# Reshaping an antibody against a plasmid stabilization protein

The starting design is an antibody Fv whose heavy chain (HC) and light chain (LC) both rest against a plasmid stabilization system protein from Planctomycetaceae.

Target: MARIILTAAAKNDLATIWSYIANDNPTAADKLLAQIDATFDLIRKSSDIGFSVENISPGLRCKPVKRNYLIFYKVSDSDIYIVHVLHAARDYERLFPS

Starting design: VH: QVQLVQSGAEVKKPGSSVKVSCKASGGSSKIHAVSWVRQAPGQGLEWMGWIDTFVRKTNYAQKFQGRVIITADESSNTAYMELNSLKSEDTAVYYCAKLDESSIRYSNYYYDTIFSIWGQGTMVTVSS VL: DIVLTQTPLSLPVSLGDQASISCRSSQSLKDFLGYNDLHWYLQKPGQSPKLLIYKASNRLSGVPDRFSGSGSGTDFTLKISRVEAEDLGVYFCSQDLLFSPPTFGAGTKLELK

Antibody residues are marked HC or LC and numbered sequentially along each chain; unmarked residues are the target's. Every structure and change in binding here comes from computation, not measurement.

CDR-H3 lies along the target's first strand, with HC Y110 pairing backbone to backbone with L6 and HC Y109 nestled against I4, L6, D37 and F40. HC H32 and HC F54 meet the strand surface around Y81, while LC F32, LC L98 and LC F99 cover the helix around K11 and A15.

1. Can a mutant with HC K to S at position 30, HC Y to F at 110 and LC L to R at 98 out-bind the start? No, it is predicted to fall short. LC L98 had rested on K11, N12 and A15, where arginine might be repelled by the lysine, but the mutant's pose is too uncertain to tell.

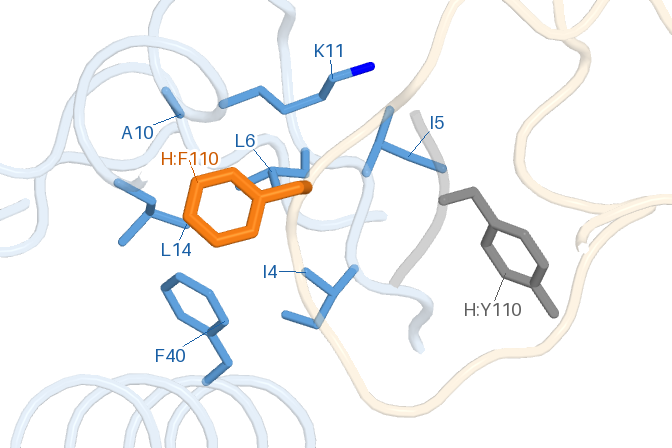
HC Y to F at position 110, overlaid on the earlier pose, with the old side chain gray, the new orange, and target residues including I4, I5 and L6 blue. Here and below, any dashes link polar atoms that lie close in one sampled model; some don't hold up in repeat predictions, and the text doesn't count them.

2. Which way does binding move with HC F to D at position 54, HC Y to D at 111 and LC D to E at 96? Downward, in the prediction. No reliable pose emerges. The lost rings had covered K74, Y81, V83, L6 and K11, and burying charged aspartates in their place is probably costly.

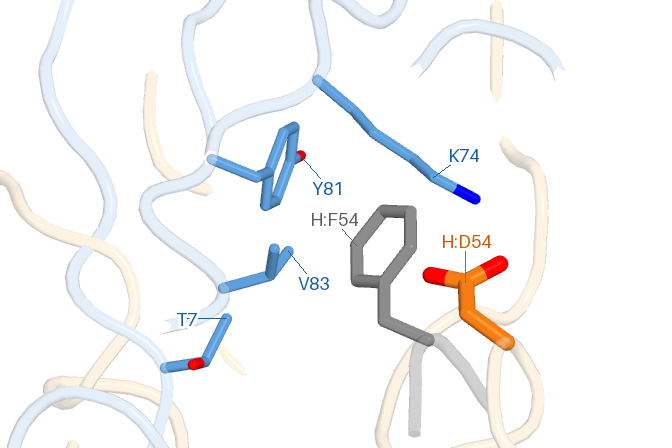
HC F to D at position 54, overlaid on the earlier pose near K74, Y81 and V83.

3. Should HC H to P at position 32, HC S to G at 102 and LC F to H at 99 go into affinity maturation? No; they are expected to undermine binding. Proline cannot replace the hydrogen bond from HC H32 to S76 and may distort the loop, though the new contacts are unresolved.

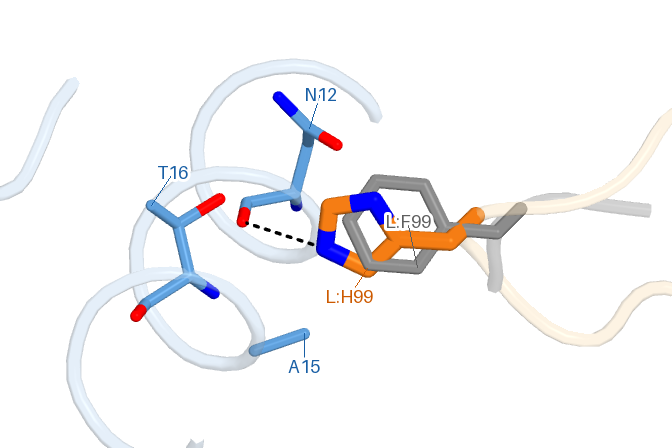
LC F to H at position 99, beside N12, A15 and T16.

4. What happens with HC K to L at position 30, HC V to P at 55 and LC L to F at 33? Predicted binding goes down. The original residues only graze the target and the mutant cannot be placed reliably, so contacts do not explain the drop.

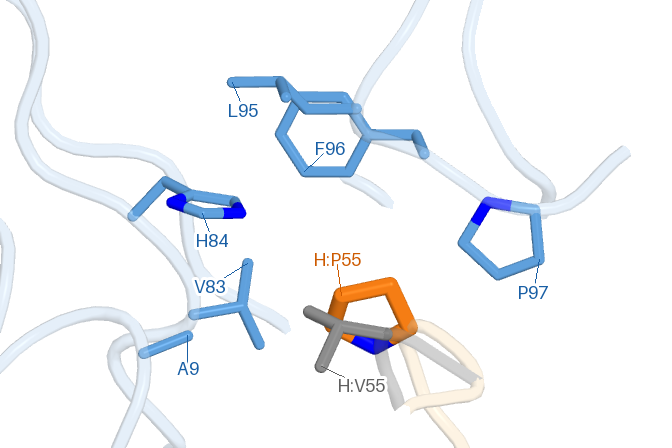
HC V to P at position 55, overlaid on the earlier pose near A9, V83, H84 and P97.

5. Is binding better or worse with HC F to I at position 54, HC V to A at 55 and HC D to M at 112? Better, as modelled, and the mutations carry forward. Where HC D112 merely brushed the target, methionine settles against I5, T7 and Y81. HC I54 keeps Y81 and gains a backbone hydrogen bond to K74. The added hydrophobic packing plausibly helps, though no mutation is tested alone.

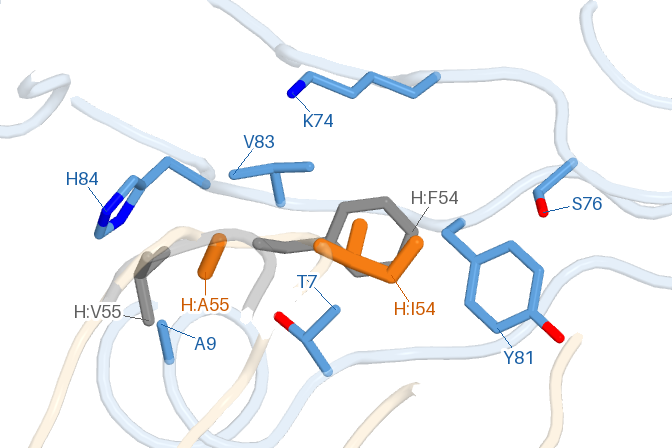
HC F to I at position 54 and V to A at 55, near K74, Y81 and V83.

6. How is binding affected by HC H to R at position 32, HC Y to F at 110 and LC L to R at 33? Positively, by prediction, making this the best design so far. Both arginines find acids: HC R32 forms a salt bridge with D77, and LC R33 with D37 and D41. HC F110 adds contact with I5. The pose also shifts, and HC D52 gains hydrogen bonds to T7, A8 and A9, so credit is hard to assign.

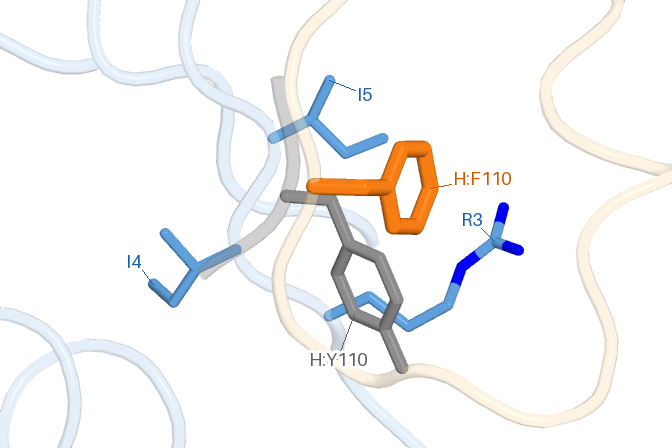
HC Y to F at position 110, beside R3, I4 and I5.

7. Can HC R to Q at position 32, HC I to F at 54 and HC F to Y at 110 beat the best design so far? No, computed binding falls far short. HC Q32 loses arginine's bonds to S76, D77 and Y81, and HC Y110 lets go of I4 and I5. These losses seem to outweigh HC F54 reaching K74.

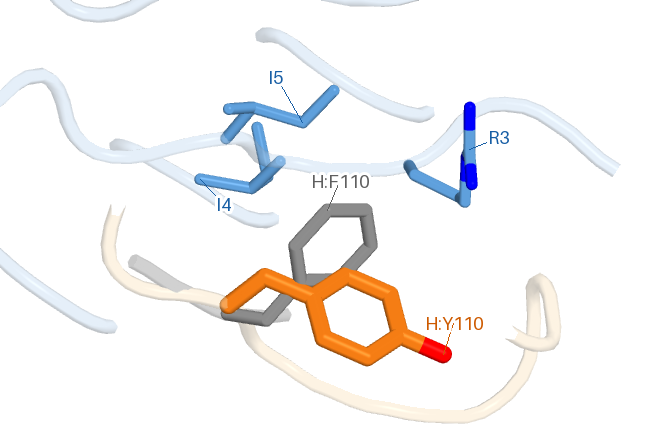
HC F to Y at position 110, beside R3, I4 and I5.

8. Where does binding move with HC N to M at position 108, HC Y to H at 109 and HC F to S at 110? Predicted binding stays about flat, so the mutations are not kept. HC M108 gives up contacts with R3 and R44, while HC H109 trades L6 packing for hydrogen bonds to D37 and D41. HC S110 retains backbone pairing with I4 and L6, suggesting a ring is dispensable there.

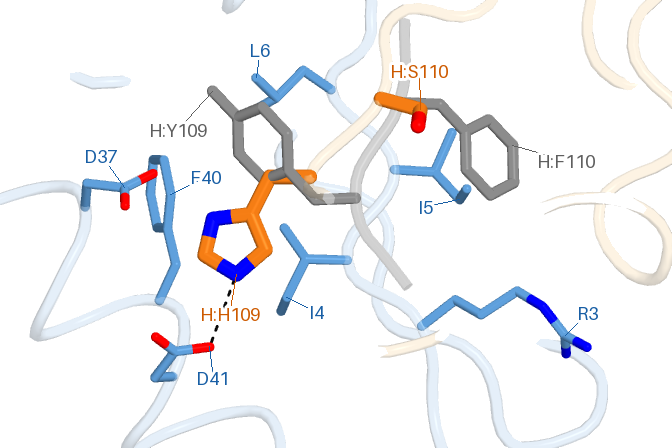
HC Y to H at position 109 and F to S at 110, near I4, L6, D37 and D41.

9. Are HC I to T at position 54, HC F to L at 110 and LC D to G at 96 worth keeping? No; they are predicted to weaken binding severely. Threonine offers less hydrophobic surface to Y81 and V83, and glycine may loosen the loop that bonds to K11. Without a dependable pose, both explanations are tentative.

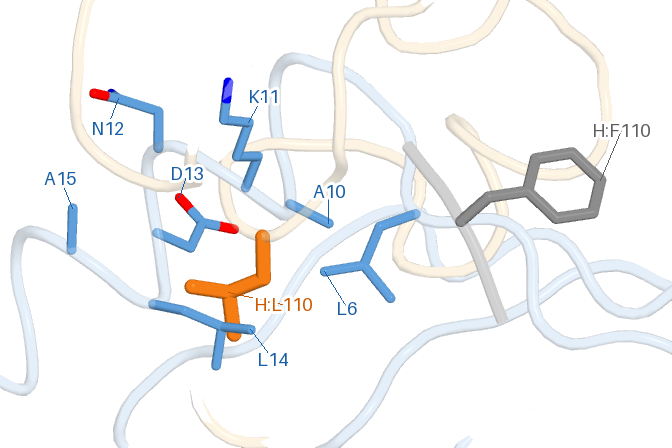
HC F to L at position 110, overlaid on the earlier pose with L6, K11 and L14.

10. What becomes of binding with HC T to L at position 113, LC R to E at 33 and LC L to M at 97? It drops steeply in the model. The pose is unresolved, but glutamate replaces the arginine paired with D37 and D41, plausibly turning attraction into repulsion.

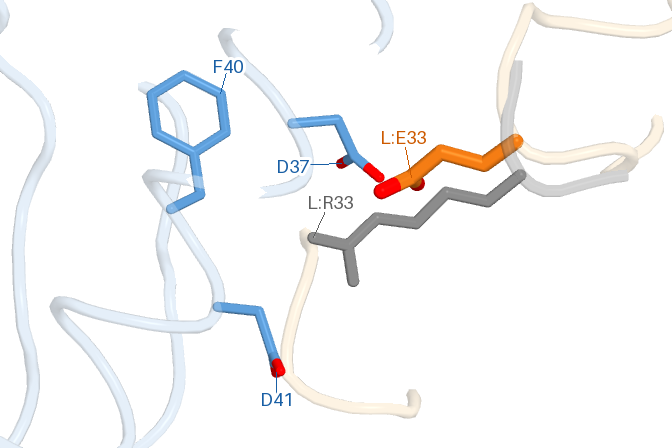
LC R to E at position 33, near D37, F40 and D41.

11. Does a mutant with HC S to R at position 107, HC Y to G at 109 and HC Y to L at 111 bind better or worse? Far worse, by prediction. The tyrosines had covered I4, L6, F40 and K11. Shrinking them probably leaves that surface poorly filled, although no trustworthy pose confirms it.

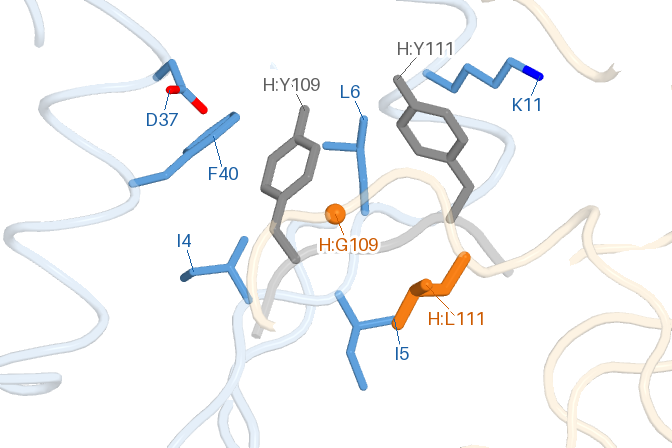
HC Y to G at position 109 and Y to L at 111, near I4, L6, K11 and F40.

12. How does binding respond to HC S to R at position 102, HC Y to H at 109 and LC F to L at 99? Very negatively, as computed, with no settled pose. The same histidine appeared in mutant 8, which tied. Suspicion therefore leans toward placing arginine near R3, or taking LC F99's ring away from A15 and W18.

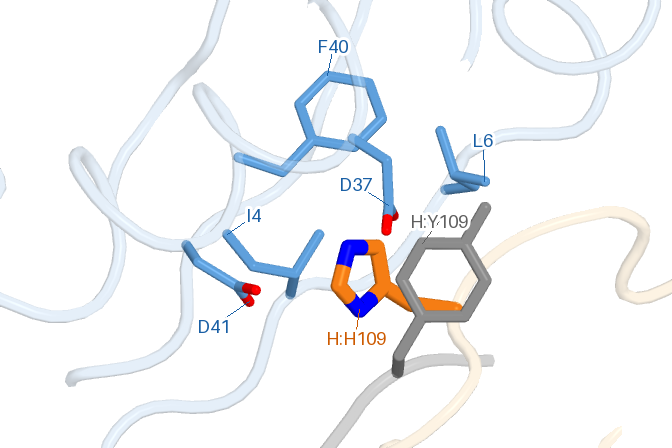
HC Y to H at position 109, near I4, L6, D37 and F40.

13. Can HC R to M at position 32, HC D to L at 52 and LC L to F at 97 improve binding? No, the predicted loss is large. The new arrangement is uncertain, but nonpolar side chains cannot reproduce HC R32's salt bridge to D77 or HC D52's hydrogen bonds at the start of the helix.

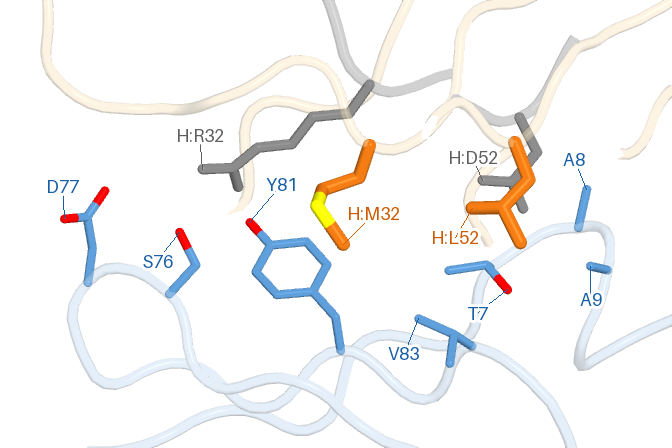
HC D to L at position 52 and R to M at 32, with T7, A8, D77 and Y81.

14. Which direction does binding take with LC L to Y at position 97, LC L to K at 98 and LC S to T at 100? Downward, the model says. LC L98 had pressed against K11 and L14, whereas lysine only skims the target, perhaps kept away by K11's positive charge. The other mutated positions remain peripheral.

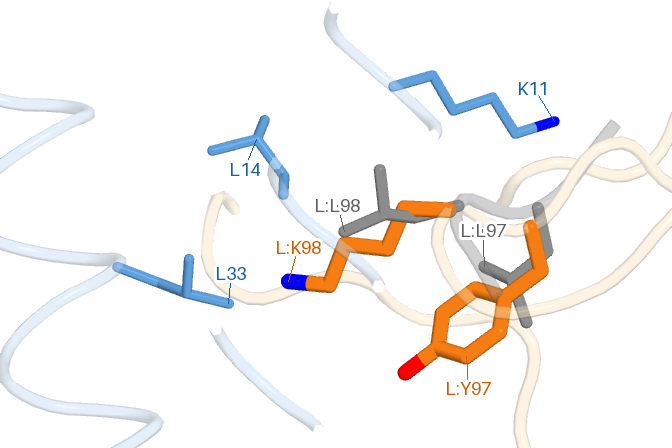
LC L to K at position 98 and L to Y at 97, near target K11, L14 and L33.

15. Should HC F to P at position 110, LC R to L at 33 and LC F to P at 99 go forward? Yes; predicted binding rises greatly, and this becomes the best design so far. HC P110 keeps I5 and the backbone bond to L6, LC L33 exchanges salt bridges for contact with L14, and LC P99 hardly reaches the helix. HC K30 gains a salt bridge with D77, while HC D52 loses its hydrogen bonds. Contacts alone do not explain so large a gain; the prolines may stiffen their loops helpfully.

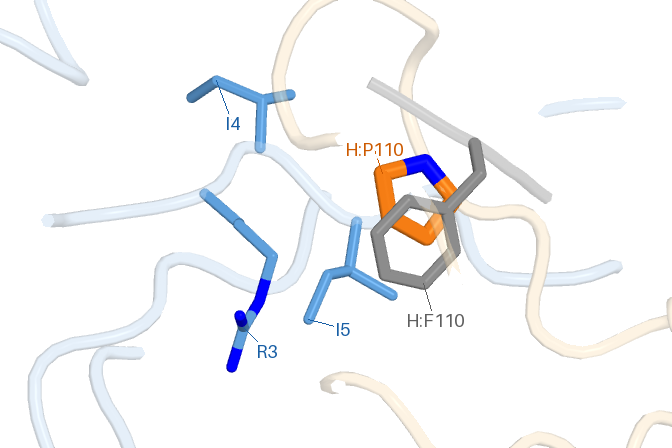
HC F to P at position 110, beside R3, I4 and I5.

16. What happens with HC N to D at position 108, HC P to F at 110 and LC L to R at 33? Binding is expected to fall sharply. HC F110 regains R3 and I4, and LC R33 leaves L14 to pair with D37, but contacts with A8 and L95 vanish elsewhere. Restoring local contacts apparently need not improve the whole fit.

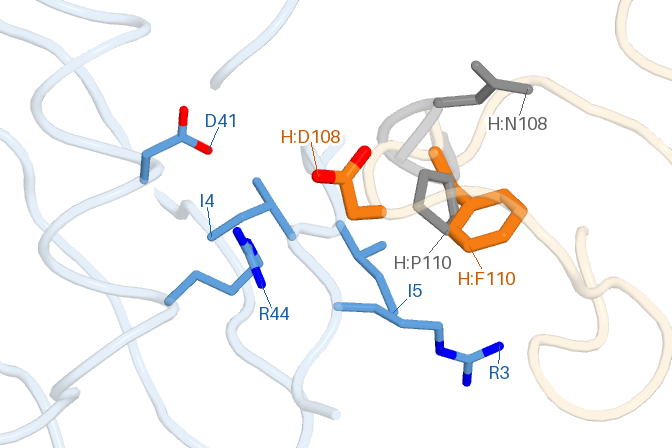
HC P to F at position 110 and N to D at 108, near R3, I4, D41 and R44.

17. Is binding stronger or weaker with HC A to P at position 33, HC N to D at 108 and LC L to R at 33? Much weaker, by prediction. Neither HC position holds a steady contact before or after. LC R33 again swaps L14 for D37, and HC Y109 loses its hydrogen bond to that aspartate. The mutations shared with mutant 16 are suspects, but their effects cannot be separated.

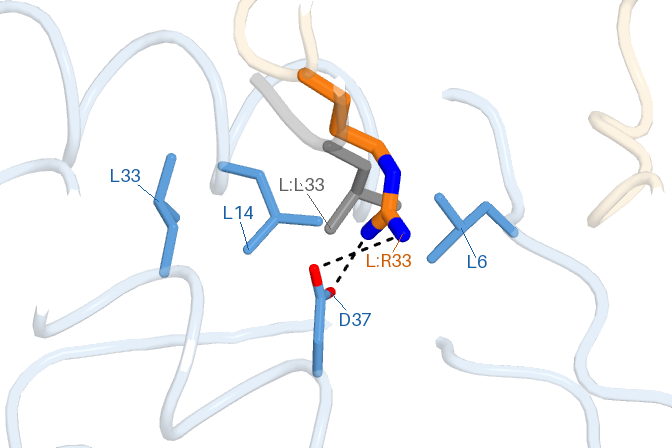
LC L to R at position 33, near target L6, L14, L33 and D37.

The overall best is mutant 15, which builds on mutants 5 and 6 and is predicted to bind far better than the start, with a confidently modelled interface.

Final design: VH: QVQLVQSGAEVKKPGSSVKVSCKASGGSSKIRAVSWVRQAPGQGLEWMGWIDTIARKTNYAQKFQGRVIITADESSNTAYMELNSLKSEDTAVYYCAKLDESSIRYSNYPYMTIFSIWGQGTMVTVSS VL: DIVLTQTPLSLPVSLGDQASISCRSSQSLKDFLGYNDLHWYLQKPGQSPKLLIYKASNRLSGVPDRFSGSGSGTDFTLKISRVEAEDLGVYFCSQDLLPSPPTFGAGTKLELK

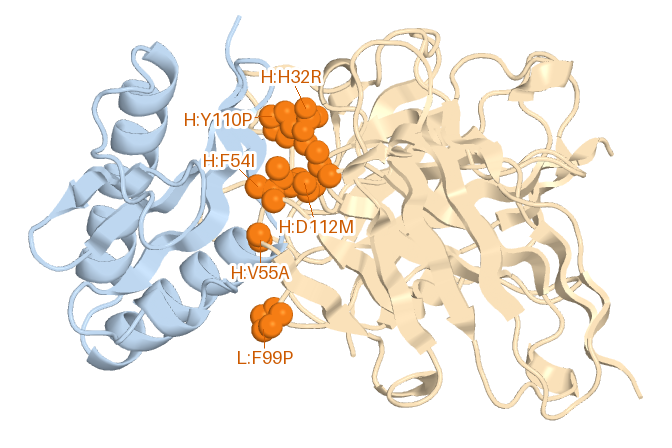
The final complex, with the target pale blue, the antibody pale orange and side chains that differ from the start as orange spheres.

What does this target want? Along its first strand, the predictions favor backbone pairing with L6 through HC P110 and HC M112, with aromatics at HC 109 and 111 and a hydrophobic side chain at HC 112. Around Y81, they favor hydrophobic HC I54 and positive HC K30 and HC R32 facing D77. On the helix, they favor nonpolar LC F32, LC L33 and LC L98, with acidic LC D37 and LC D96 pairing with K11.

Because the mutations came in groups, the cautions are inferences. The predictions disfavor polar side chains at HC 54, positive charge at LC 98, acids at LC 33 or HC 108, and stripping the rings from HC 109 and 111. Arginine at LC 33 can accompany a gain, but the most favored combination puts leucine there, against L14.